Binding the Chi Subunit of DNA Polymerase III: Problems for a Nanobody

How does a small antibody domain hold a surface that is greasy in some places and charged in others? The site studied here, on the chi subunit of DNA polymerase III from a gammaproteobacterium, offers exposed aromatic rings and prolines beside a basic side chain, two acidic ones and several polar loops. A binder must cover the greasy parts without leaving the charged and polar groups unanswered. The structures and the binding effects described here were all calculated; none was measured, and whether any design really binds is unknown.

Target sequence: MSKVDFYILKSSGNSYRNRFACRLTEKAFRLNYSILIKTPNQKVSNEIDTLLWTFRHESFLPHEIVDDNTSKTESPITVSHSKKNPIAADLLINLSEAMPKEHKKFSRIAEIVISDDEAIKKSRQRYIEYRETGHTIKHHKI

Starting nanobody, the first parent sequence: QVQLQESGGGLVQAGGSLRLSCAASGSTFDRYWIGWYRQAPGKQREFVAISSASYAFYAGSVKGRFTISRDNAKNTVYLQMNSLEPEDTAVYYCNVWGYRDTYWGQGTQVTVSA

Co-folded model of the target and the binder:
């Protein structure tokens, strides 16, 4: 049974969201997870890629951006804005407003939601779909 | 406390092979990511390969030439390096991603001559 954690941020800023995603990624990686970070577009993927390298002095977290041409991952941490079926991972971190494709195949999903009325509204639609497909859901106010 | 010791570096001609070892003392590896990184003079340290009990991943520049493997009974991780190129010349480090801390070895020099 896969679990979904919603992280409801007090901030409306994308910078805070992106930094939180990096901290969660490192924590999960150290707990032996492989991670896919799903982003809405290439701009956010590039921001996450840069931030994963720099958010902690000499982080050395092994990661890569994957695109539609990637057949096999080269890192345990991947960043993707692809619309195709996702690369397999233990944890999906969703930074997009879209419902993740094949979400049932992930044992853990983290939904990161900024304090923005439209983002919150769209996140409620994803919550309903997760619940209706049998995910166990937990909320965290950050 | 985890202590790491790399060995197996040296000088080799292009096209040759080396096998690096990373032996741990003080704790077991079996729950952690164990990685190989390298640093050439004047460059930033870069990812080479990483392994857990279930997975192995490789940087694109070494995929197909390098193989990471583990011997959990000996608390040792290996990096088999084949088809070596001068661009592979670097100090090679192993690391262990502990729960809160990352542990590094002292490094072993690999030099690939043309």
């Amino acid at each position: 049974m896969s679990k979904v954690d919603f992280y409801i941020l007090k901030s409306s800023g994308n910078s805070y969201r992106n930094r939180f995603a990096c901290r969660l990624t490192e924590k999960a990686f150290r707990l032996n997870y492989s991670i896919l970070i799903k982003t809405p577009n290439q701009k956010v993927s590039n921001e996450i890629d840069t931030l994963l390298w720099t958010f902690r002095h000499e982080s050395f977290l092994p990661h890569e951006i994957v695109d539609d041409n990637t057949s096999k991952t080269e890192s345990p941490i991947t960043v993707s804005h692809s619309k195709k079926n996702p690369i397999a991972a233990d944890l999906l971190i969703n930074l997009s407003e879209a419902m993740p494709k094949e979400h049932k195949k992930f044992s853990r999903i983290a939904e990161i939601v900024i304090s923005d009325d439209e983002a919150i509204k769209k996140s409620r639609q994803r919550y309903i779909e997760y619940r209706e497909t049998g995910h166990t859901i937990k909320h965290h106010k950050i | 406390q985890v202590q790491l010791q790399e060995s197996g570096g040296g000088l080799v001609q292009a096209g040759g092979s080396l096998r690096l070892s990373c032996a741990a003392s003080g704790s077991t590896f079996d729950r952690y990511w164990i990685g190989w990184y390298r640093q050439a003079p004047g460059k930033q340290r870069e990812f080479v390969a990483i392994s857990s009990a279930s997975y192995a991943f490789y940087a694109g520049s070494v995929k197909g030439r390098f193989t990471i493997s583990r011997d959990n009974a000996k608390n040792t991780v290996y990096l088999q390096m084949n088809s070596l190129e001068p661009e592979d010349t670097a100090v090679y480090y192993c690391n262990v991603w502990g729960y809160r801390d990352t542990y590094w070895g002292q490094g072993t020099q690999v030099t690939v001559s043309a």

Residues are numbered sequentially along each chain, not by an antibody scheme. On the target, F29 and R30 lie in a helix, S34 in a strand, and N32, Y33, S59, F60, L61, P62, E74, S75, P76 and D90 in loops. In the starting model, binder W97 (CDR3) covers F29, R30, F60 and L61, while W33 (CDR1) rests on F29 and P76. Binder F57 (CDR2) lies against E74, S75 and P76. Binder G98 and D101 hydrogen-bond to R30 through their backbones, and T102 does so through its side chain. Framework residues Y37, R45 and W104 lie against F60, and F47 against P62.

Trial 1. Problem: What is the expected affinity change for the F57N + W97F variant, with one substitution in CDR2 and one in CDR3? Solution: A large predicted decrease, so the parent sequence stays. In the parent, F57 lies against target E74, S75 and P76, and W97 covers F29, R30, F60 and L61. The variant's modelled placement is too uncertain for its new contacts to be read. A likely reason is lost greasy surface, since asparagine is polar and phenylalanine is smaller than tryptophan, but the two effects cannot be separated.

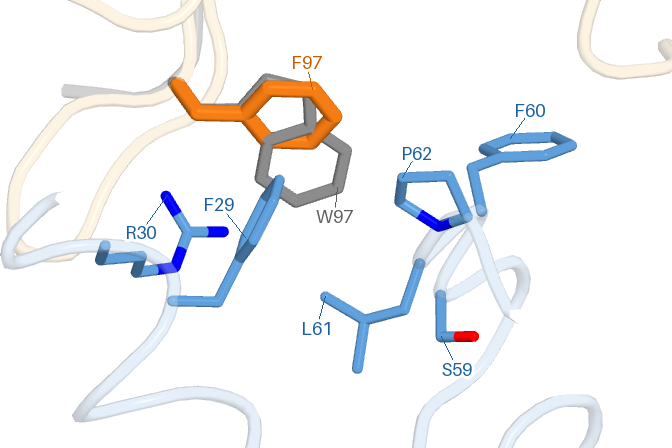
W97F laid onto the earlier design's pose, near target F29, R30, F60 and L61, with the old side chain gray, the new one orange and the target blue. Dashes in these pictures mark polar contacts in a single prediction; the description keeps to bonds found in a majority of the models.

Trial 2. Problem: Compare the Y99P variant, changed in CDR3, with the parent sequence: which is predicted to bind the target more tightly? Solution: The Y99P variant, by a plain margin, and P99 is carried forward. Y99 rests on target L31, whereas P99 makes only slight contact with R30. The contacts therefore do not explain the gain. Proline is more rigid than tyrosine, so a steadier loop is one possible reason.

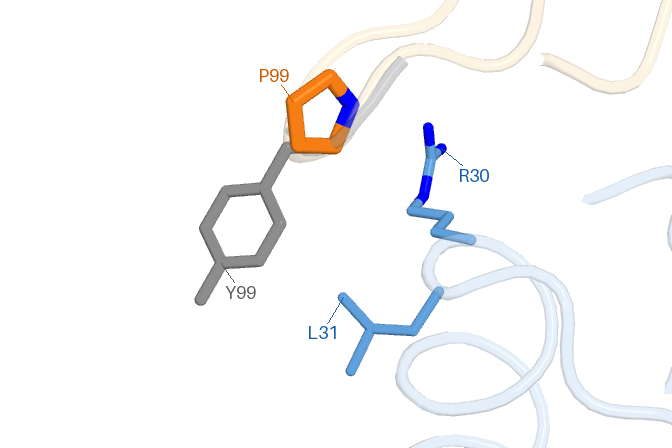
Y99P beside target R30 and L31.

Trial 3. Problem: What does F57L + G98D, pairing a CDR2 substitution with a CDR3 one, do to the predicted strength of the complex? Solution: It weakens it greatly, and the parent sequence is kept. Before the change, F57 touches target P62, E74, S75 and P76, and the backbone of G98 hydrogen-bonds to R30. Afterwards the model settles on no reliable placement, so the fate of these contacts is unknown. Leucine lacks the aromatic ring of phenylalanine, which may matter, but D98 could equally be responsible.

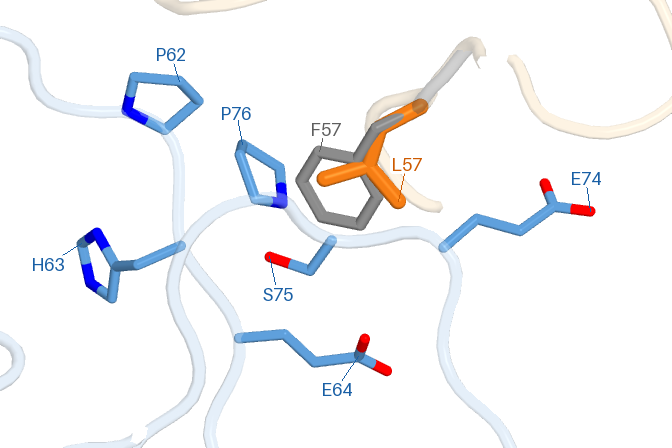
F57L laid onto the earlier design's pose, near target P62, E74, S75 and P76.

Trial 4. Problem: Could you be kind and say whether, after R31G + S54R + G98M, spread over CDR1, CDR2 and CDR3, the binder is predicted to attach to the target better than before? Solution: Yes, plainly better, and all three substitutions join the parent sequence. S54 has no lasting contact, but R54 forms a salt bridge with target D90, a natural match of opposite charges. Position 31 only grazes N32 before and after, and M98 keeps the backbone hydrogen bond to R30. The whole pose also shifts: Y55 now hydrogen-bonds to D90, while W33 trades a hydrogen bond to N32 for packing against it. The new salt bridge may help, but no single substitution can be credited.

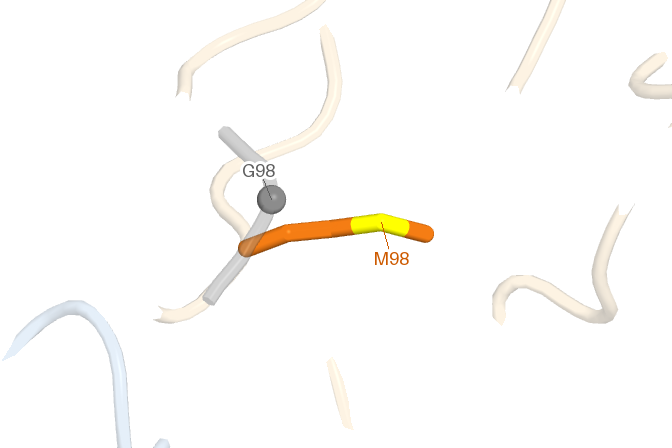
G98M in the binder, with no target residue close enough to be drawn.

Trial 5. Problem: Is W33F + F57Y + T102D, with substitutions in CDR1, CDR2 and CDR3, likely to strengthen binding? Solution: No, the prediction is a much weaker complex, and the parent sequence stands. F33 still lies against target F29, N32 and P76, and now Y33, but it cannot make the side-chain hydrogen bond that W33 gives to the backbone of F29. Y57 keeps the contacts of F57. D102 replaces a hydrogen bond to R30 with a salt bridge, which looks favorable on charge alone. Elsewhere, Y55 loses its hydrogen bond to D90, and G60 its backbone hydrogen bond to E74. The missing hydrogen bonds may explain the drop, though not which substitution causes it.

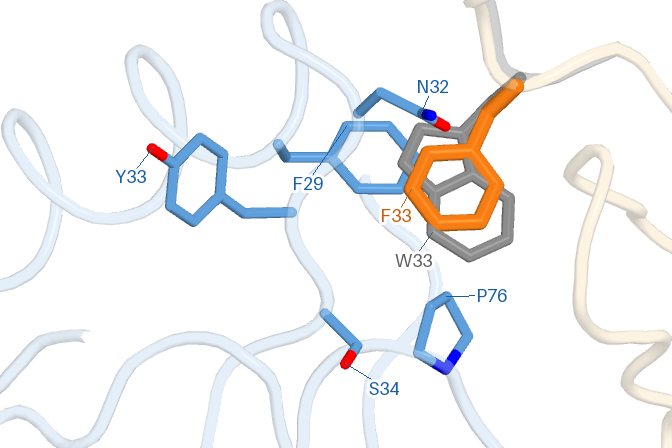
W33F near target F29, N32, Y33 and P76.

Trial 6. Problem: Summarise the predicted binding consequence of the F57I variant, a single CDR2 substitution. Solution: Greatly reduced binding, so F57 remains in the parent sequence. I57 still meets target E74, S75 and P76, as F57 does. What disappears lies nearby: the hydrogen bond from Y55 to D90 and the backbone hydrogen bond from G60 to E74. Isoleucine is greasy but not aromatic, so the flat ring probably suits this patch in a way that a branched chain does not.

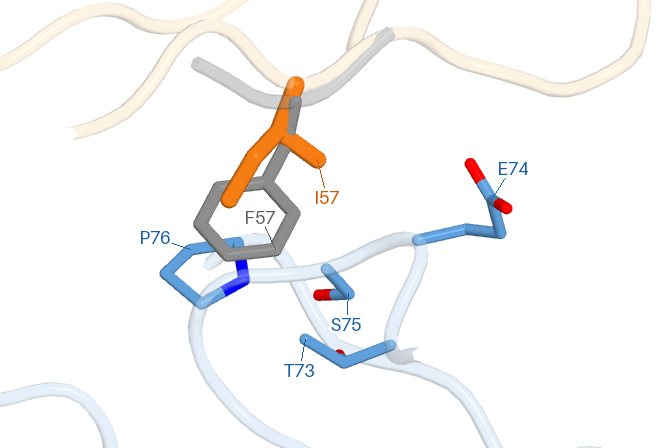
F57I near target T73, E74, S75 and P76.

Trial 7. Problem: What is the expected affinity change for the Y32L + P99Y variant, which alters CDR1 and returns CDR3 position 99 to tyrosine? Solution: A large predicted decrease, and the parent sequence is retained. Y99 gains packing against target L31, where P99 only brushes R30 and L31. L32 makes slight contact with N32, much as Y32 does with R30 and N32. Extra contact at L31 thus brings no predicted benefit. Losing proline's rigidity may be part of the cause, but Y32L has not been ruled out.

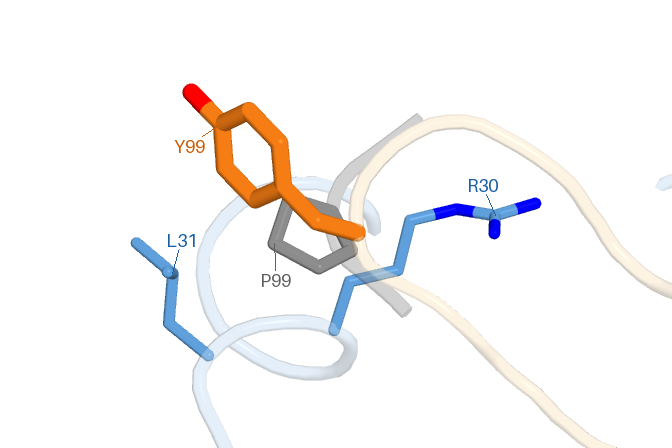
P99Y beside target R30 and L31.

Trial 8. Problem: Compare the S52N + R100T variant, changed in CDR2 and CDR3, with the parent sequence: which is predicted to bind the target more tightly? Solution: The variant does, by a plain margin, and both substitutions are carried forward. S52 merely grazes target N32, whereas the side chain of N52 hydrogen-bonds to the backbone of N32. Position 100 has no lasting target contact as arginine or as threonine. Asparagine's longer polar side chain plausibly accounts for the new bond, but the pair was tried together, so the gain belongs to both.

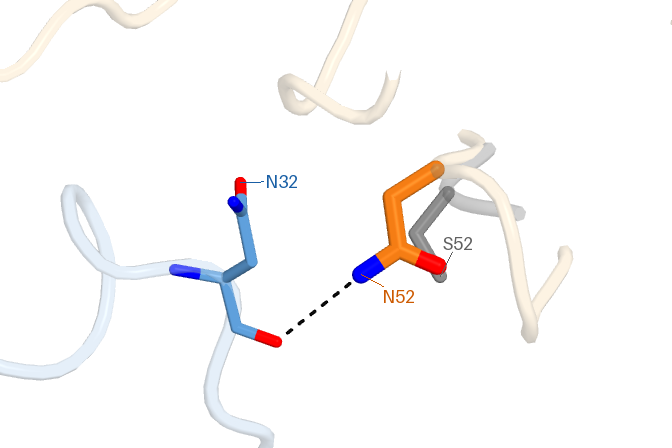
S52N beside target N32.

Trial 9. Problem: What does N52L + M98F, one substitution in CDR2 and one in CDR3, do to the predicted strength of the complex? Solution: It weakens it greatly, and the parent sequence is unchanged. L52 lies against target N32 but cannot form the side-chain hydrogen bond that N52 gives to its backbone. F98 keeps the backbone hydrogen bond to R30. R54 also loses a hydrogen bond to the backbone of N32, while Y37 and F47 gain contact with W53. Putting a nonpolar side chain against a polar partner is a likely fault, though M98F may contribute.

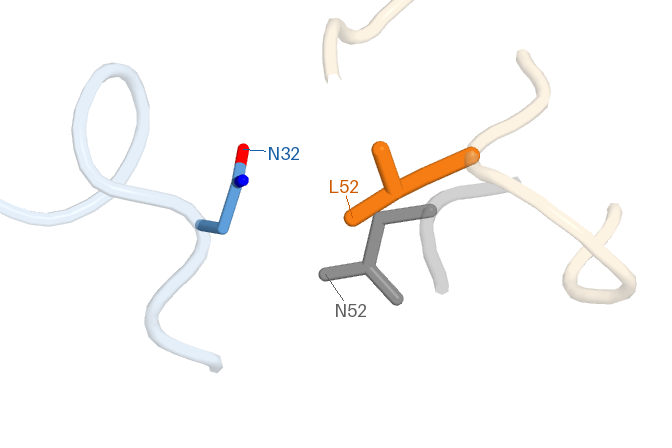
N52L beside target N32.

Trial 10. Problem: Could you be kind and say whether, after Y55F + A59R, both in the CDR2 region, the binder is predicted to attach to the target better than before? Solution: No, it attaches far less well in the model, and the parent sequence stays. Y55 touches target S34 and D90 and hydrogen-bonds to D90; F55 only skims E74. R59 has no steady contact, and A59 had little. N52 also loses its hydrogen bond to the backbone of N32. Phenylalanine lacks tyrosine's hydroxyl, which probably costs the link to D90, but A59R is not cleared of blame.

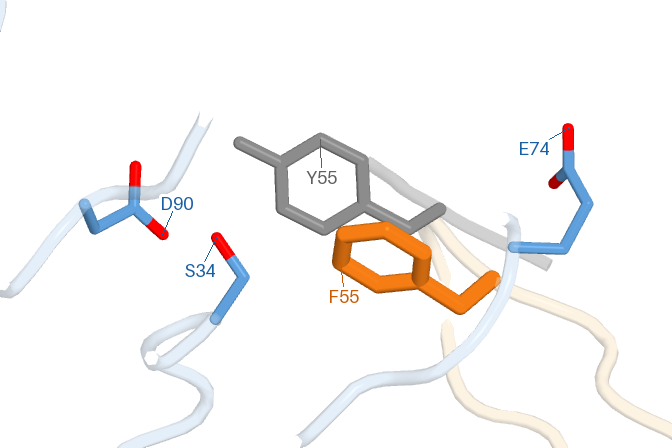
Y55F near target S34, E74 and D90.

Trial 11. Problem: Is Y32P, a single CDR1 substitution, likely to strengthen binding? Solution: No, it is probably neutral by prediction, and the parent sequence keeps Y32. Y32 lightly touches target R30 and N32, and P32 lightly touches N32 alone. W33 gains contacts with Y33 and S34, including a hydrogen bond to the backbone of Y33, yet no clear benefit is predicted. Position 32 seems too marginal for the side chain to matter much here.

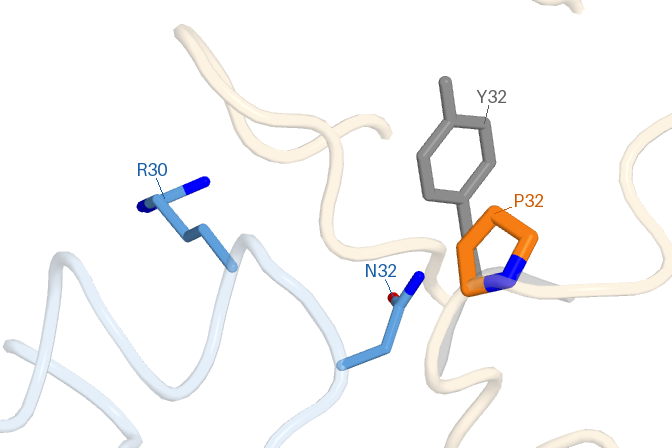
Y32P near target R30 and N32.

Trial 12. Problem: Summarise the predicted binding consequence of the F57Y variant, a single CDR2 substitution. Solution: Essentially unaltered binding, so the parent sequence keeps F57. Both side chains lie against target E74, S75 and P76. Tyrosine retains the aromatic ring and adds a hydroxyl, for which no new hydrogen bond appears. The ring is probably the feature that counts.

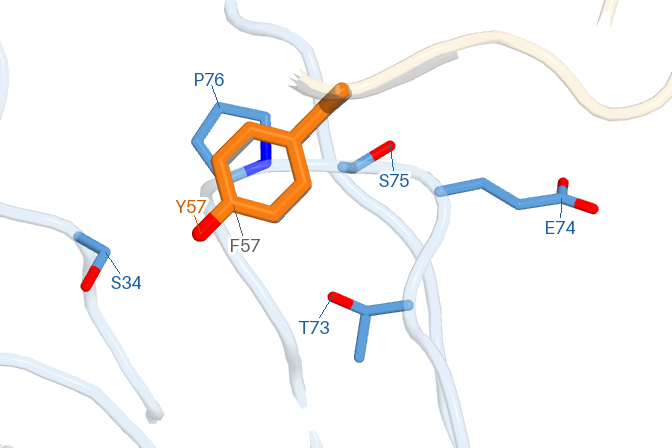
F57Y near target T73, E74, S75 and P76.

Trial 13. Problem: What is the expected affinity change for the G31S + Y58S + D101G variant, with substitutions in CDR1, CDR2 and CDR3? Solution: A large predicted decrease, and the parent sequence stands. S31 gains a backbone hydrogen bond to target N32, S58 gives up a slight contact with E74, and G101 keeps the backbone hydrogen bond to R30. Elsewhere, Y55 loses both its packing and its hydrogen bond with D90. That loss at a charged residue may explain the result, but the three substitutions cannot be told apart.

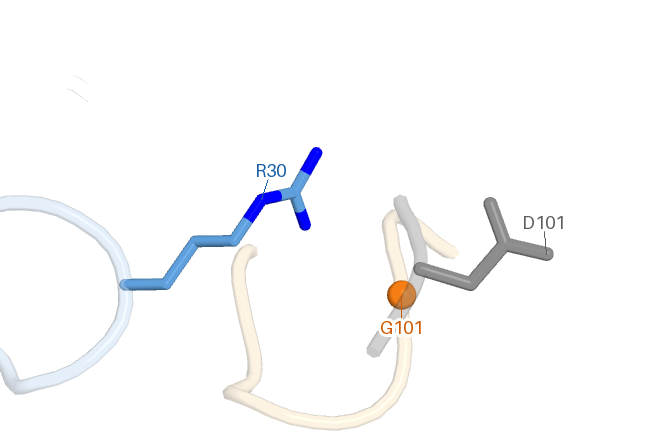
D101G beside target R30.

Trial 14. Problem: Compare the G31W + F57L + T100V variant, changed in CDR1, CDR2 and CDR3, with the parent sequence: which is predicted to bind the target more tightly? Solution: The parent sequence does, by a wide margin. F57 sits against target E74, S75 and P76; L57 leaves all three and meets P62 instead. W31 gains a backbone hydrogen bond to N32, and V100 touches R30 slightly. W33 and I50 lose their packing on N32 and P76 respectively. Loss of the aromatic ring at position 57 is a reasonable suspect, but the bulky W31 is another.

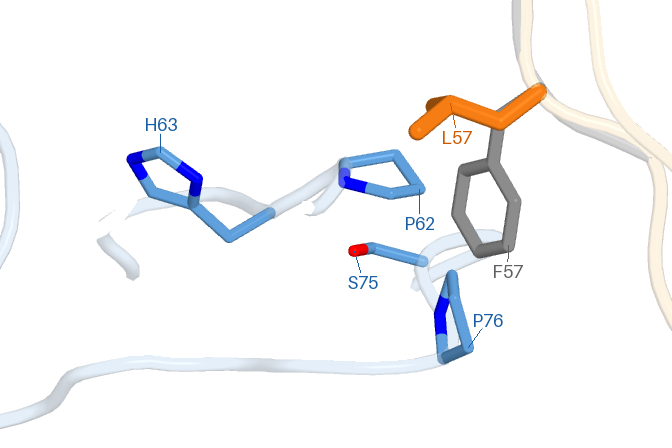
F57L, with the old binder laid onto the new pose, near target P62, S75 and P76.

Trial 15. Problem: What does Y55N + T102K, joining a CDR2 substitution to a CDR3 one, do to the predicted strength of the complex? Solution: It plainly weakens it, and the parent sequence is kept. N55 has no steady contact, so the packing on target S34 and D90 and the hydrogen bond to D90 all go. K102 gives up the hydrogen bond to R30 and instead bonds to the backbones of E58 and S59. Asparagine is polar but smaller than tyrosine, and may simply fall short of D90; the share due to K102 is unknown.

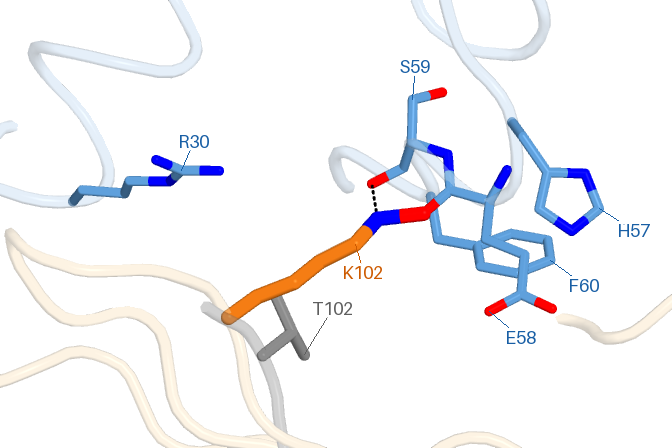
T102K near target R30, E58, S59 and F60.

Trial 16. Problem: Could you be kind and say whether, after W97M, a single CDR3 substitution, the binder is predicted to attach to the target better than before? Solution: No, it attaches plainly less well in the model, so W97 stays in the parent sequence. M97 still touches target F29, R30 and L61 but loses F60. W33, N52 and Y55 lose hydrogen bonds to the backbones of F29 and N32 and to D90, respectively. Methionine is greasy but lacks tryptophan's broad aromatic surface, which probably matters among these neighbors.

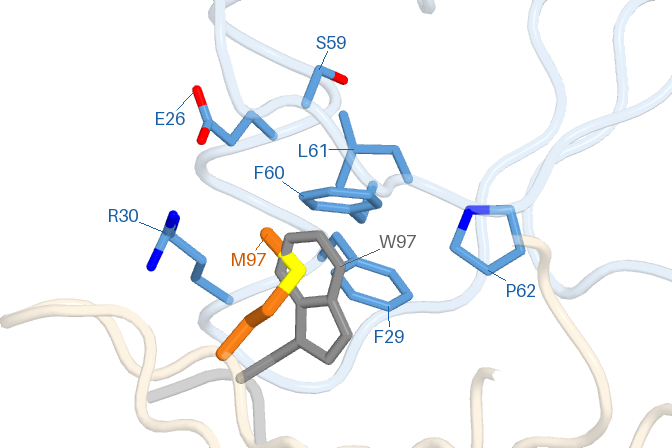
W97M near target F29, R30, F60 and L61.

Trial 17. Problem: Is Y58M, a single CDR2 substitution, likely to strengthen binding? Solution: No, it is probably neutral by prediction, and the parent sequence remains as it was. Both Y58 and M58 only skim target E74. With so little contact at stake, exchanging an aromatic side chain for a flexible greasy one would be expected to change little.

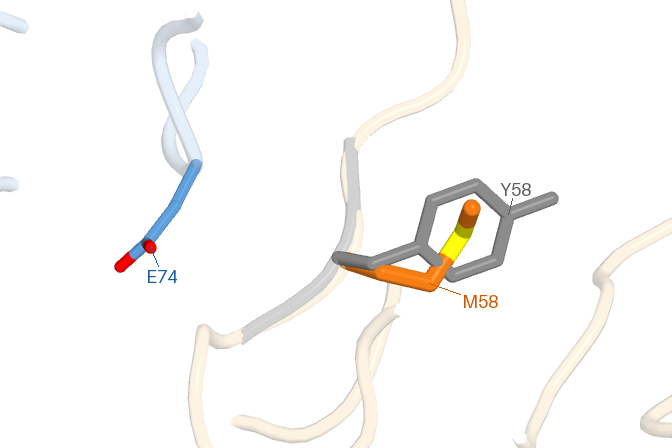
Y58M beside target E74.

The overall best is therefore the parent sequence reached in trial 8. It carries R31G, S52N, S54R, G98M, Y99P and R100T, and is predicted to bind far better than the starting nanobody.

Final nanobody: QVQLQESGGGLVQAGGSLRLSCAASGSTFDGYWIGWYRQAPGKQREFVAISNARYAFYAGSVKGRFTISRDNAKNTVYLQMNSLEPEDTAVYYCNVWMPTDTYWGQGTQVTVSA

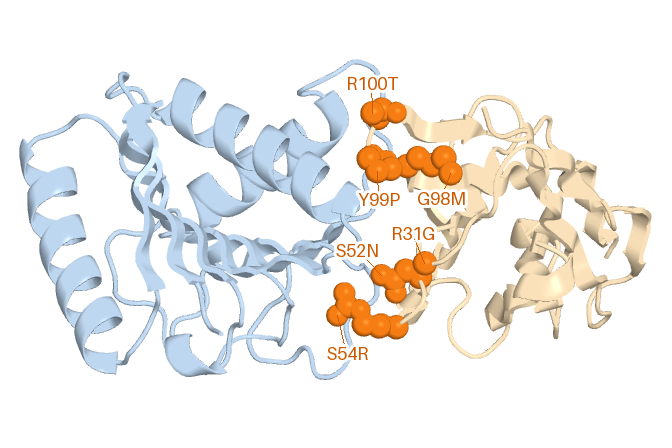
The whole final complex, with the target pale blue, the binder pale orange and the side chains that differ from the start shown as orange spheres.

What does this target want from a binder? The predictions favor a broad aromatic side chain at position 97, where W97 covers target F29, R30, F60 and L61; methionine alone costs predicted affinity, and phenylalanine fails in a pair. Position 57 favors an aromatic ring against E74, S75 and P76. Phenylalanine and tyrosine look equivalent there, isoleucine alone is much worse, and leucine and asparagine appear only in failing combinations.

The polar side of the site favors side chains that can answer it. Y55 and R54 both engage D90, and N52 hydrogen-bonds to the backbone of N32. Support for these three is less direct, because every substitution at those positions was tried alongside others. The same caution applies to W33, which bonds to the backbone of F29, and to T102, which bonds to R30: changes there appear only in weaker combinations. At position 99, proline is favored over tyrosine, although its contacts do not show why.

Positions 98 and 101 meet R30 through their backbones, and that bond survives several side-chain changes, so keeping the loop's shape probably matters more than the side chain. Positions 32 and 58 look tolerant, since Y32P and Y58M are predicted to be neutral. The predictions advise against trading the aromatic rings at 57 and 97 for aliphatic side chains and, less certainly, against placing a nonpolar side chain at 52 or removing the tyrosine at 55. They also warn that added contacts alone, as with Y99 on L31, need not mean tighter predicted binding.